Binder variants against a DUF968 domain-containing protein

The target was a DUF968 domain-containing protein: MTFLARLKGPMGQKNKAVRGTAEGRRHMARVAQLPCVACHRPGPSEVHHCICGRFGQRKASDTNTIPLCPECHRLGPNAIHQNKRAWVDAHGPDYGFLPLVAAQLNQNDDQILGDWF

Starting binder: SQEKKRYYRLTIYNTMMAVKKMAKLSKKLSGKKYERLKEEGRKIARLLFRLGLLSHQGNVKGADETVKEIERATREMARKLKEALQ

In silico complex, binder last:
């Protein structure tokens, strides 16, 4: 069962961990070099896993990440982790930045869809 | 403007949610029907990519045109899914 179950479980199914894959770590390292999507402060940025929606029942994968400066991420009074409602009112949901991030990383359309199909 | 950029991000978010819901339903299909729905999703993904770039560049005219293309493509995907599930 265990060996066969591993072979039949695609890596892209909604079981991807938000941690620990080499692919995820490489992606987050690239995101960290980008400017803050909210205020445009030059990199390096903190890597923020998206929280403003339900694209499944699991936490956002390491590829569903956007760059935020410390002020926009955690420290400012309107940082997304201090006041998510205010941040979304100003910028829209954080998931809406994923196509821009994919473009800045020169990625293709598969990154946007993830493993939904 | 910042209000327009917020609007484009909402459009991206809502479209991604709609496509995700349709992708879940499309798993009831098999063979060519499934692959056709997947290709419709890829067309929408390419439009979302374009909207993200145009919005970032401040190209409001191009972004607004892309929103209209996304709306049409999303309706067409929904129509094809409904027909395929009948």
């Amino acid at each position: 069962m265990t060996f066969l179950a591993r072979l039949k479980g695609p890596m892209g199914q909604k079981n991807k961990a938000v941690r620990g894959t080499a692919e995820g770590r490489r992606h987050m390292a690239r995101v960290a070099q980008l400017p803050c999507v909210a205020c445009h402060r030059p990199g390096p940025s903190e890597v923020h896993h998206c929280i403003c929606g339900r694209f499944g029942q699991r936490k956002a994968s390491d590829t569903n990440t956007i760059p935020l400066c410390p002020e926009c991420h955690r420290l400012g009074p309107n940082a997304i982790h201090q006041n998510k409602r205010a941040w979304v009112d100003a910028h829209g949901p954080d998931y809406g930045f994923l196509p821009l991030v994919a473009a800045q990383l020169n990625q293709n359309d598969d990154q946007i869809l993830g493993d939904w199909f | 403007s910042q209000e327009k950029k917020r609007y484009y991000r909402l459009t991206i978010y809502n479209t991604m949610m709609a496509v995700k819901k349709m992708a879940k339903l499309s798993k009831k299909l098999s063979g060519k029907k499934y692959e056709r729905l997947k290709e419709e999703g890829r067309k929408i993904a390419r439009l979302l990519f374009r909207l993200g770039l145009l919005s970032h560049q401040g190209n409001v005219k191009g972004a607004d045109e892309t929103v209209k293309e996304i709306e049409r493509a999303t309706r067409e995907m929904a129509r094809k899914l409904k027909e395929a599930l009948q």

Every structure and binding outcome here came from computation, not experiment.

Binder mutations R9Y and L53F: probable large impairment. On helix 1, R9 had hydrogen-bonded to the backbone of target H91 and lain against target G96 and F97, while L53 on helix 2 had met target A103. The variant could not be placed reliably. Rigid rings may have fitted these sites poorly, though either mutation could have been responsible. The starting design remained the current lead.

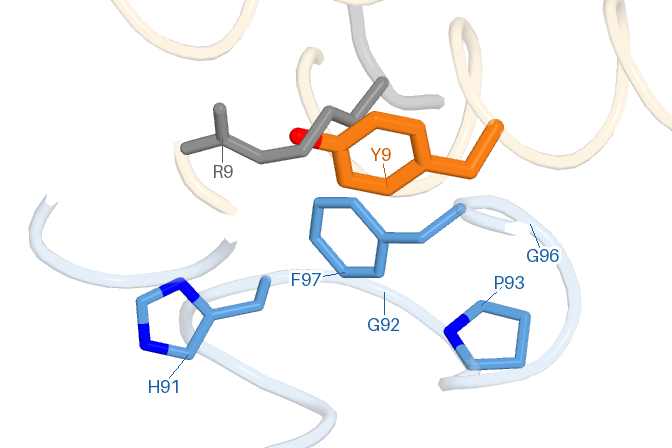
R9Y near target H91, G96 and F97, with the old side chain gray, the new one orange and target residues blue. Only one of the repeated predictions is pictured each time, with dashes for its possible hydrogen bonds; only those that persist from model to model count as bonds in the text.

Following L37I and G52W, predicted binding was sharply reduced. Both helix 2 positions had made only glancing contact, L37 with target F117 and G52 with target P99 and L100. No dependable complex emerged. Glycine lets helices approach closely, so a tryptophan there may have pushed binder and target apart.

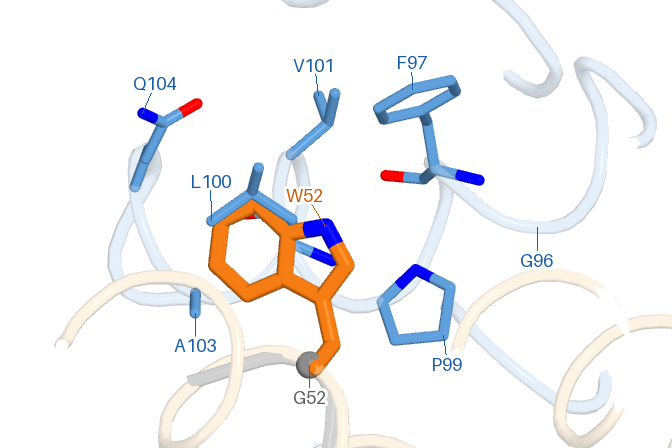
G52W laid onto the earlier design's pose, near target P99, L100 and A103.

Once K20V and R42K were introduced, the modelled interaction weakened greatly. K20 on helix 1 had rested against target W116, and R42 on helix 2 had formed salt bridges with target D109 and D110. The new arrangement was uncertain. Lysine kept the charge but lacked arginine's broad hydrogen-bonding head, while valine was short and less suited to a helix; either difference could have mattered.

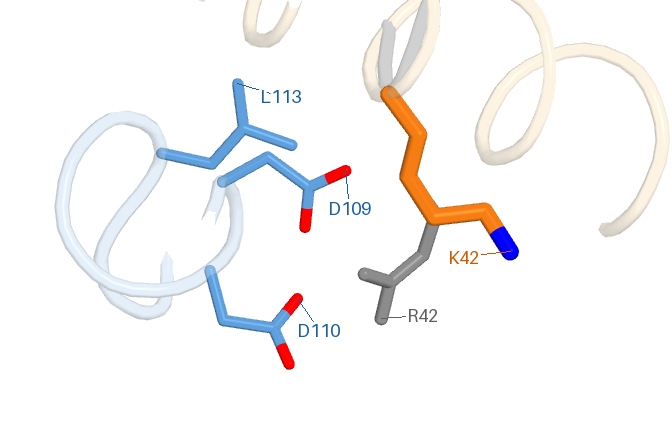
R42K laid onto the earlier design's pose, near target D109, D110 and L113.

By the model's reckoning, the K20L and K27I variant was a far weaker binder than the current lead. L20 still met target W116, as the lysine had, but I27 lost the light contact that K27 had made with target W116 and F117. The binder also sat differently. Replacing two charges on helix 1 with hydrophobic groups may have encouraged a poorer arrangement.

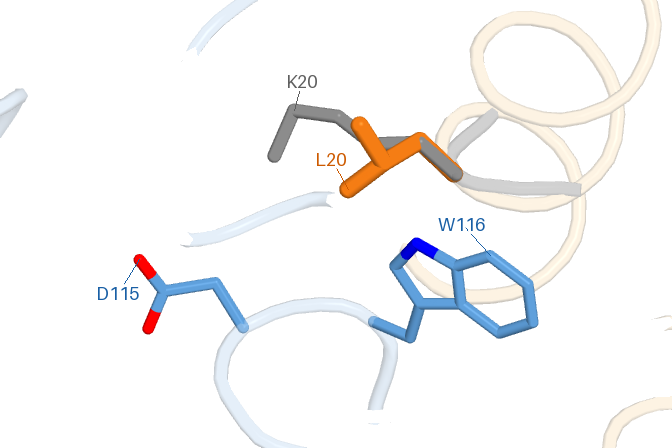
K20L near target D115 and W116, with the old binder laid onto the new pose.

K38M and R42A, both on helix 2: probable impairment. K38 had leaned on target F117, and R42 had paired with target D109 and D110. In the altered pose, M38 met target D109 and L113, and A42 met target I112. These nonpolar side chains apparently did not make up for the lost salt bridges.

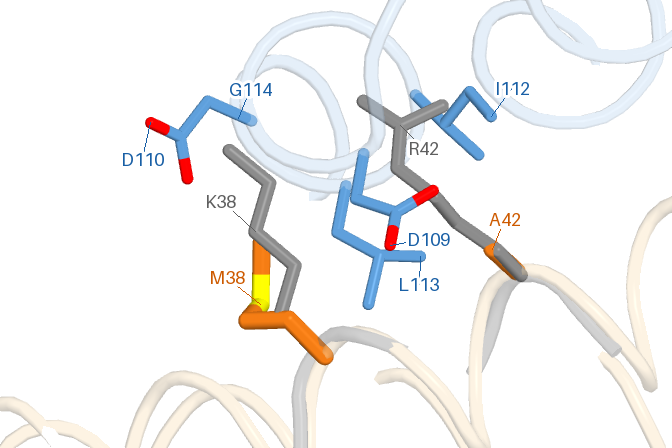
R42A and K38M near target D109, D110, I112 and L113, with the old binder laid onto the new pose.

Following R9G and M16L on helix 1, computed binding fell steeply. The variant had no trustworthy placement. Glycine removed the side chain that had reached target H91, G96 and F97, and it may also have loosened the helix. M16 had lain against target W116, where a branched leucine might have adapted less readily.

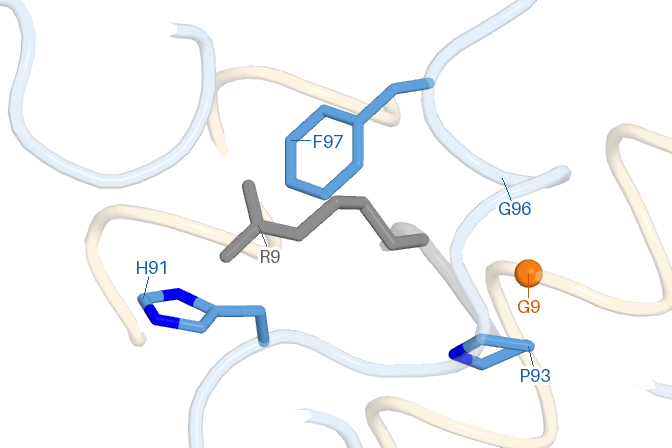
R9G near target H91, P93, G96 and F97.

Once M16Y and L48F were introduced, the predicted interaction became much weaker. M16 had contacted target W116, and L48 on helix 2 had only brushed target P99. With no reliable complex to inspect, the cause was unclear, but two added rings could have crowded the space between the proteins.

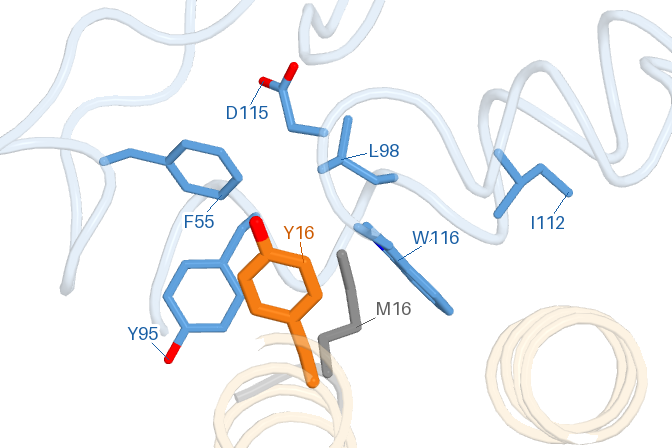
M16Y near target F55, L98 and W116.

The L37M and K82E variant was predicted to be a stronger binder than the current lead. M37 only grazed target F117, as leucine had. On helix 3, K82 had lacked a consistent partner, whereas E82 lay against target F3. Elsewhere, binder K21 gained packing and a backbone hydrogen bond with target L7, and binder Y13 bonded to the backbone of target R54. Engaging the target's N-terminal helix plausibly helped, although neither mutation was tested alone. Both were carried forward.

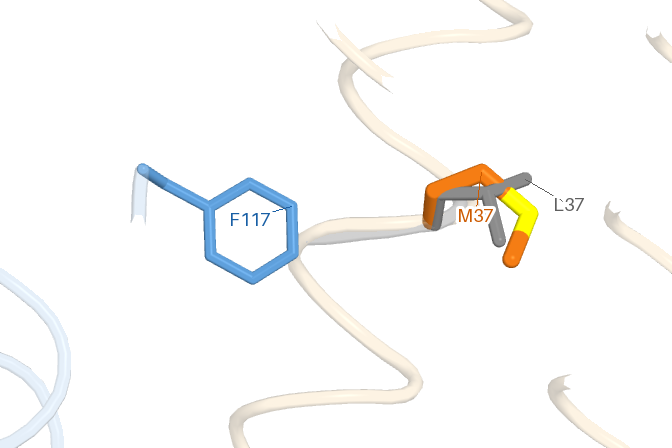
L37M near target F117, with the old binder laid onto the new pose.

R42M and A78Q: probable large impairment. R42 had lain along target D109 and L113 and formed a salt bridge with target D110; M42 kept only a faint touch on target L113. On helix 3, A78 had fitted against target F3 and L4, but Q78 found no lasting contact. Binder K21 also let go of target L7, and binder L81 of target F3. Lost charge pairing and a displaced target helix may both have contributed.

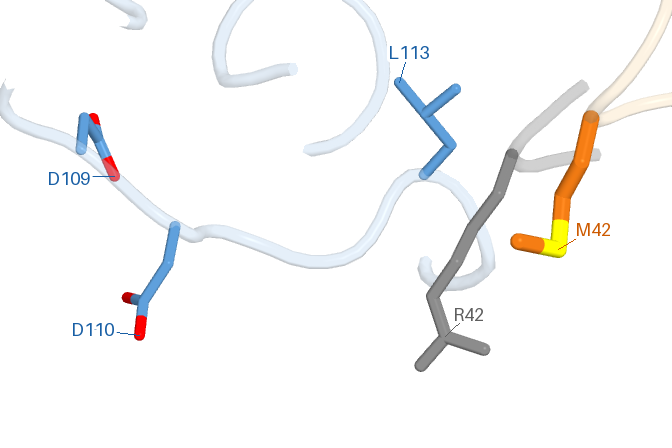
R42M near target D109, D110 and L113.

Following R6T and L25I on helix 1, modelled binding was greatly reduced. R6 had touched target D89 and hydrogen-bonded to its backbone, and L25 had met target F3. Neither replacement held a contact, and the pose changed. Threonine was probably too short to reach that backbone, and both new side chains branched at the beta carbon, which tends to disfavor helices.

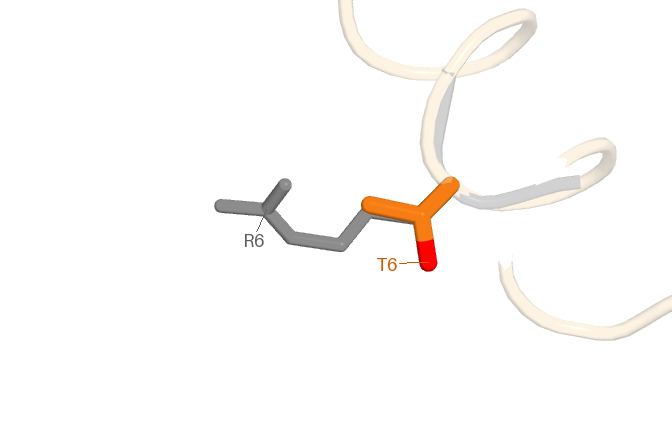
R6T with the old binder laid onto the new pose and no target residue close enough to draw.

Once R9M and L10V were introduced, the predicted interaction strengthened. M9 gave up arginine's contact and hydrogen bond with target H91 but stayed against target G96 and F97, a surface suited to a flexible nonpolar chain. V10 touched target P93 more lightly than leucine had. Binder K27 gained a hydrogen bond to the backbone of target W116, while binder Y13 lost its bond to target R54. These mixed changes did not clearly explain the gain. The variant became the current lead.

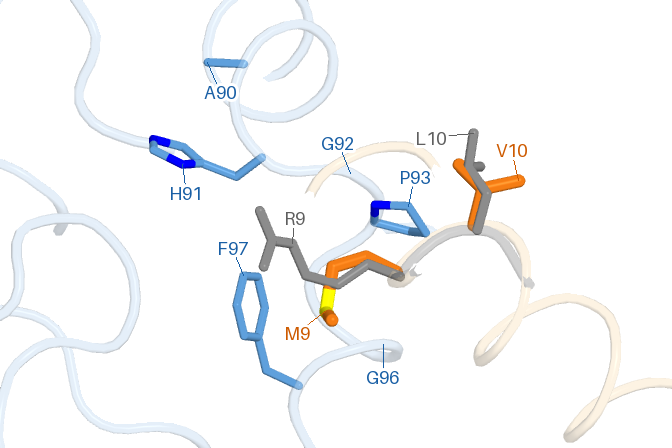
R9M and L10V near target H91, P93, G96 and F97.

By the model's reckoning, the M37F and R46M variant bound far more weakly than the current lead. M37 had skimmed target F117, while R46, also on helix 2, had lain against target D109 and formed a salt bridge with it. No convincing complex was obtained. Removing a positive charge beside this acidic patch was a plausible cause, though the bulk of F37 could also have interfered.

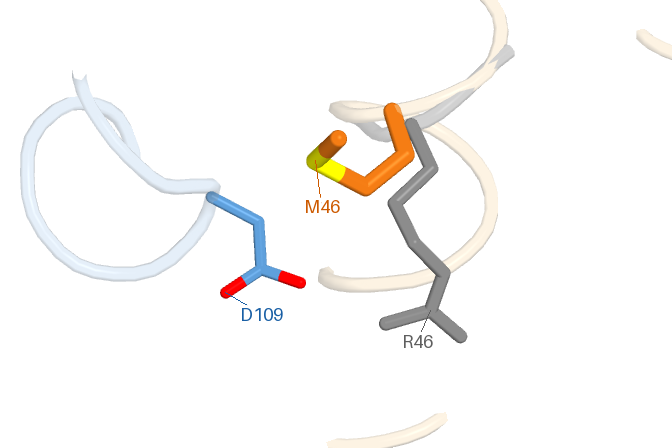
R46M laid onto the earlier design's pose, near target D109.

M17N and G52F: probable large impairment. M17 on helix 1 had rested on target F55, and G52 had just reached target L100. The variant's position was unresolved. Asparagine offered a poorer partner for an aromatic ring, and the result echoed the G52W variant, suggesting little room at position 52. In both cases, however, a second mutation was present.

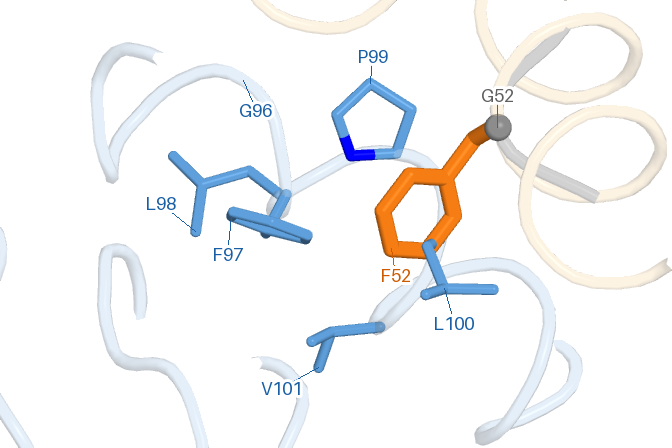
G52F laid onto the earlier design's pose, near target G96, P99 and L100.

Following K27R and Y34R, predicted binding was essentially unaltered. R27 kept lysine's contact with target F117 and its bond to the backbone of target W116, adding another to target D115. On helix 2, R34 exchanged tyrosine's packing against target F117 for a backbone hydrogen bond. Binder S26 and M77 also reached target F117, but binder R6 lost its bond to target V88. Gains and losses seemed to cancel, and the mutations were not kept.

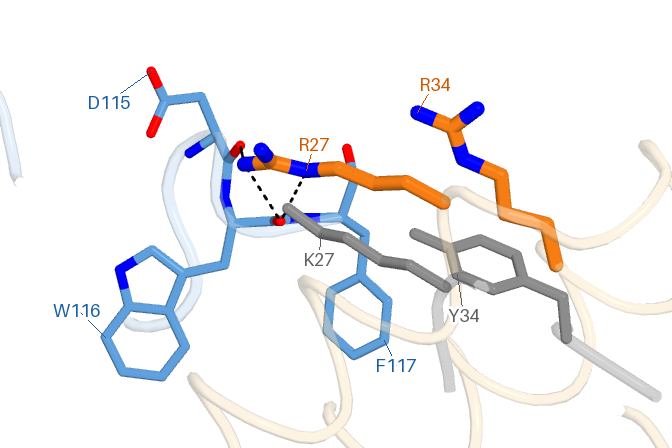
K27R and Y34R near target D115, W116 and F117.

Once R6T and Y34F were introduced, the computed interaction weakened severely. R6 had bonded to the backbones of target V88 and D89 and touched target H91, while Y34 had lain against target F117. The variant yielded no reliable arrangement. Since Y34F preserved the ring and both R6T variants fared badly, losing the arginine was the likelier cause.

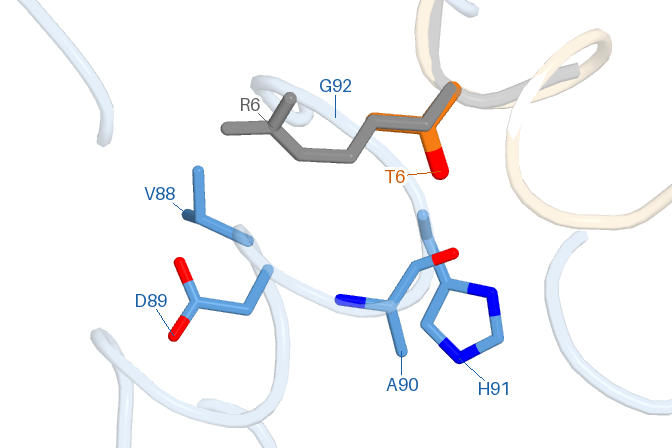
R6T laid onto the earlier design's pose, near target V88, D89 and H91.

The V10L and F49M variant was modelled as a stronger binder than the current lead. Restoring L10 renewed the fuller contact with target P93. On helix 2, M49 kept phenylalanine's contacts with target P99, A102, N108 and I112, and traded target D109 for A103. Binder S26 also gained contact with target F117. Methionine may have followed this surface better than a rigid ring, but its effect could not be separated from that of leucine. Both mutations were carried forward.

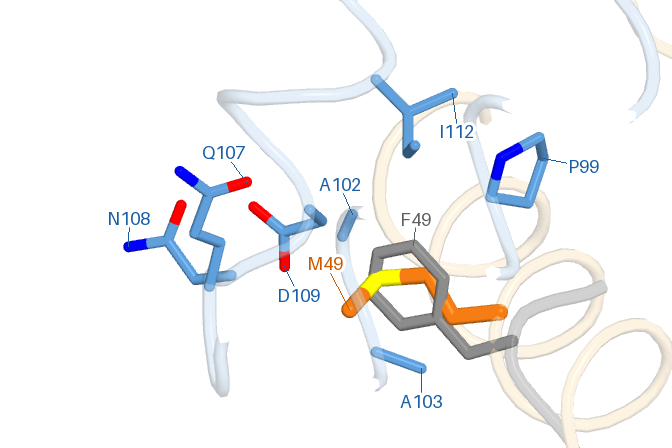
F49M near target P99, A102, A103, N108 and I112.

M9R and G41A: probable wash. R9 retained methionine's contacts with target G92, G96 and F97 and recovered packing and a backbone hydrogen bond with target H91. On helix 2, A41 settled against target L113 and F117, which glycine had scarcely reached. However, binder K27 lost its bond to target W116, and binder R42 lost contact with target L113. The exchanges apparently balanced, and the current lead was retained.

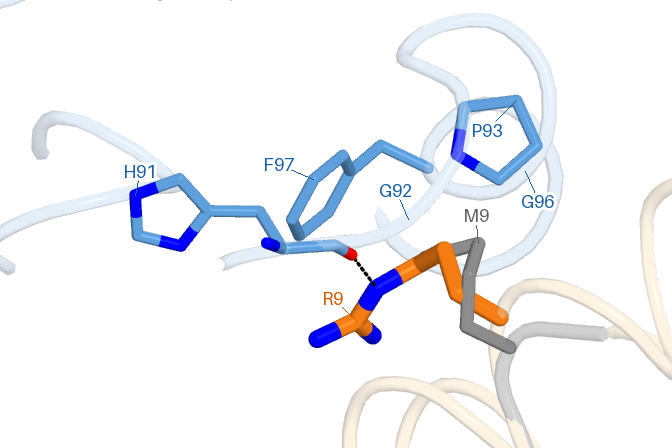
M9R near target H91, G92, G96 and F97.

Following I12G and A23I on helix 1, expected binding dropped sharply. I12 had covered target G96 and P99, and A23 had sat against target W116 and F117. The variant could not be positioned with confidence. Glycine may have left a gap at one hydrophobic site while isoleucine overfilled the other. Neither mutation was kept.

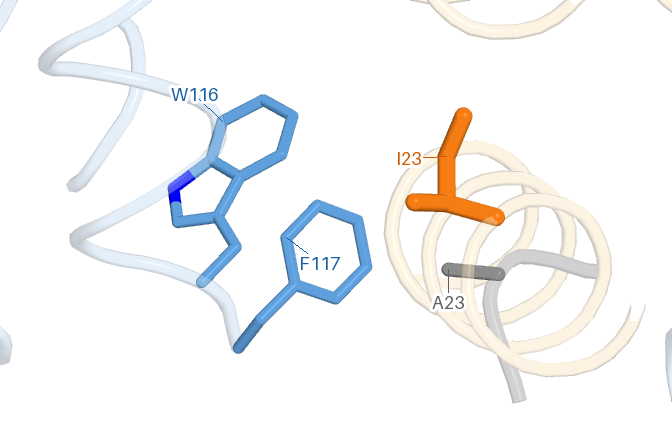
A23I near target W116 and F117.

The best design overall was the variant produced by V10L and F49M. It differed from the start by R9M, L37M, F49M and K82E, had a confidently modelled interface, and was predicted to bind far better.

Final binder: SQEKKRYYMLTIYNTMMAVKKMAKLSKKLSGKKYERMKEEGRKIARLLMRLGLLSHQGNVKGADETVKEIERATREMARKLEEALQ

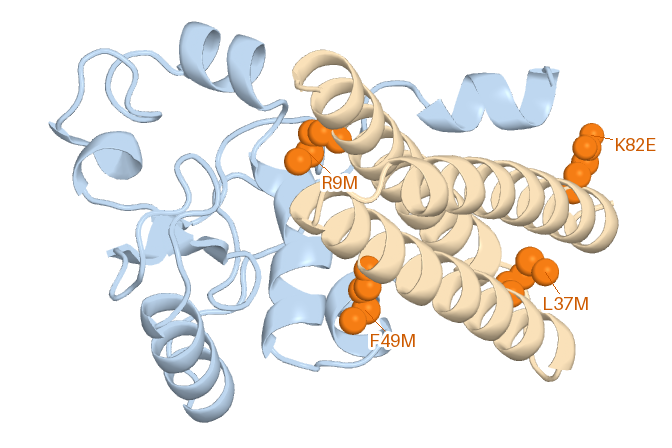
The whole final complex, with the target pale blue, the binder pale orange and side chains that differ from the start as orange spheres.

For this target, the predictions favored a closely fitted nonpolar center with long polar side chains around it. Because mutations came in pairs, the preferences at single positions were inferences. On binder helix 1, M9, L10, I12 and Y13 covered the target stretch from G92 to P99, with either methionine or arginine acceptable at position 9. Binder M16, V19, K20 and the small A23 surrounded target W116. On helix 2, a flexible M49 lay against target P99, A102, A103 and I112. Binder L25, A78, L81 and E82 extended the interface to target F3.

Among the polar contacts, the predictions favored arginine at binder position 6 to reach the backbone of target V88 and D89, and arginines at 42 and 46 facing the acidic patch of target D109 and D110. Binder positions 27 and 34, beside the target's C-terminus, were more forgiving and accepted arginines together. The predictions argued against replacing binder R6, R42 or R46, shortening K20, or putting glycine at 9 or 12. They also disfavored bulk at the small binder residues A23, G52 and A78, and every variant with a new aromatic ring at 9, 16, 37, 48, 52 or 53 was predicted to bind far more weakly.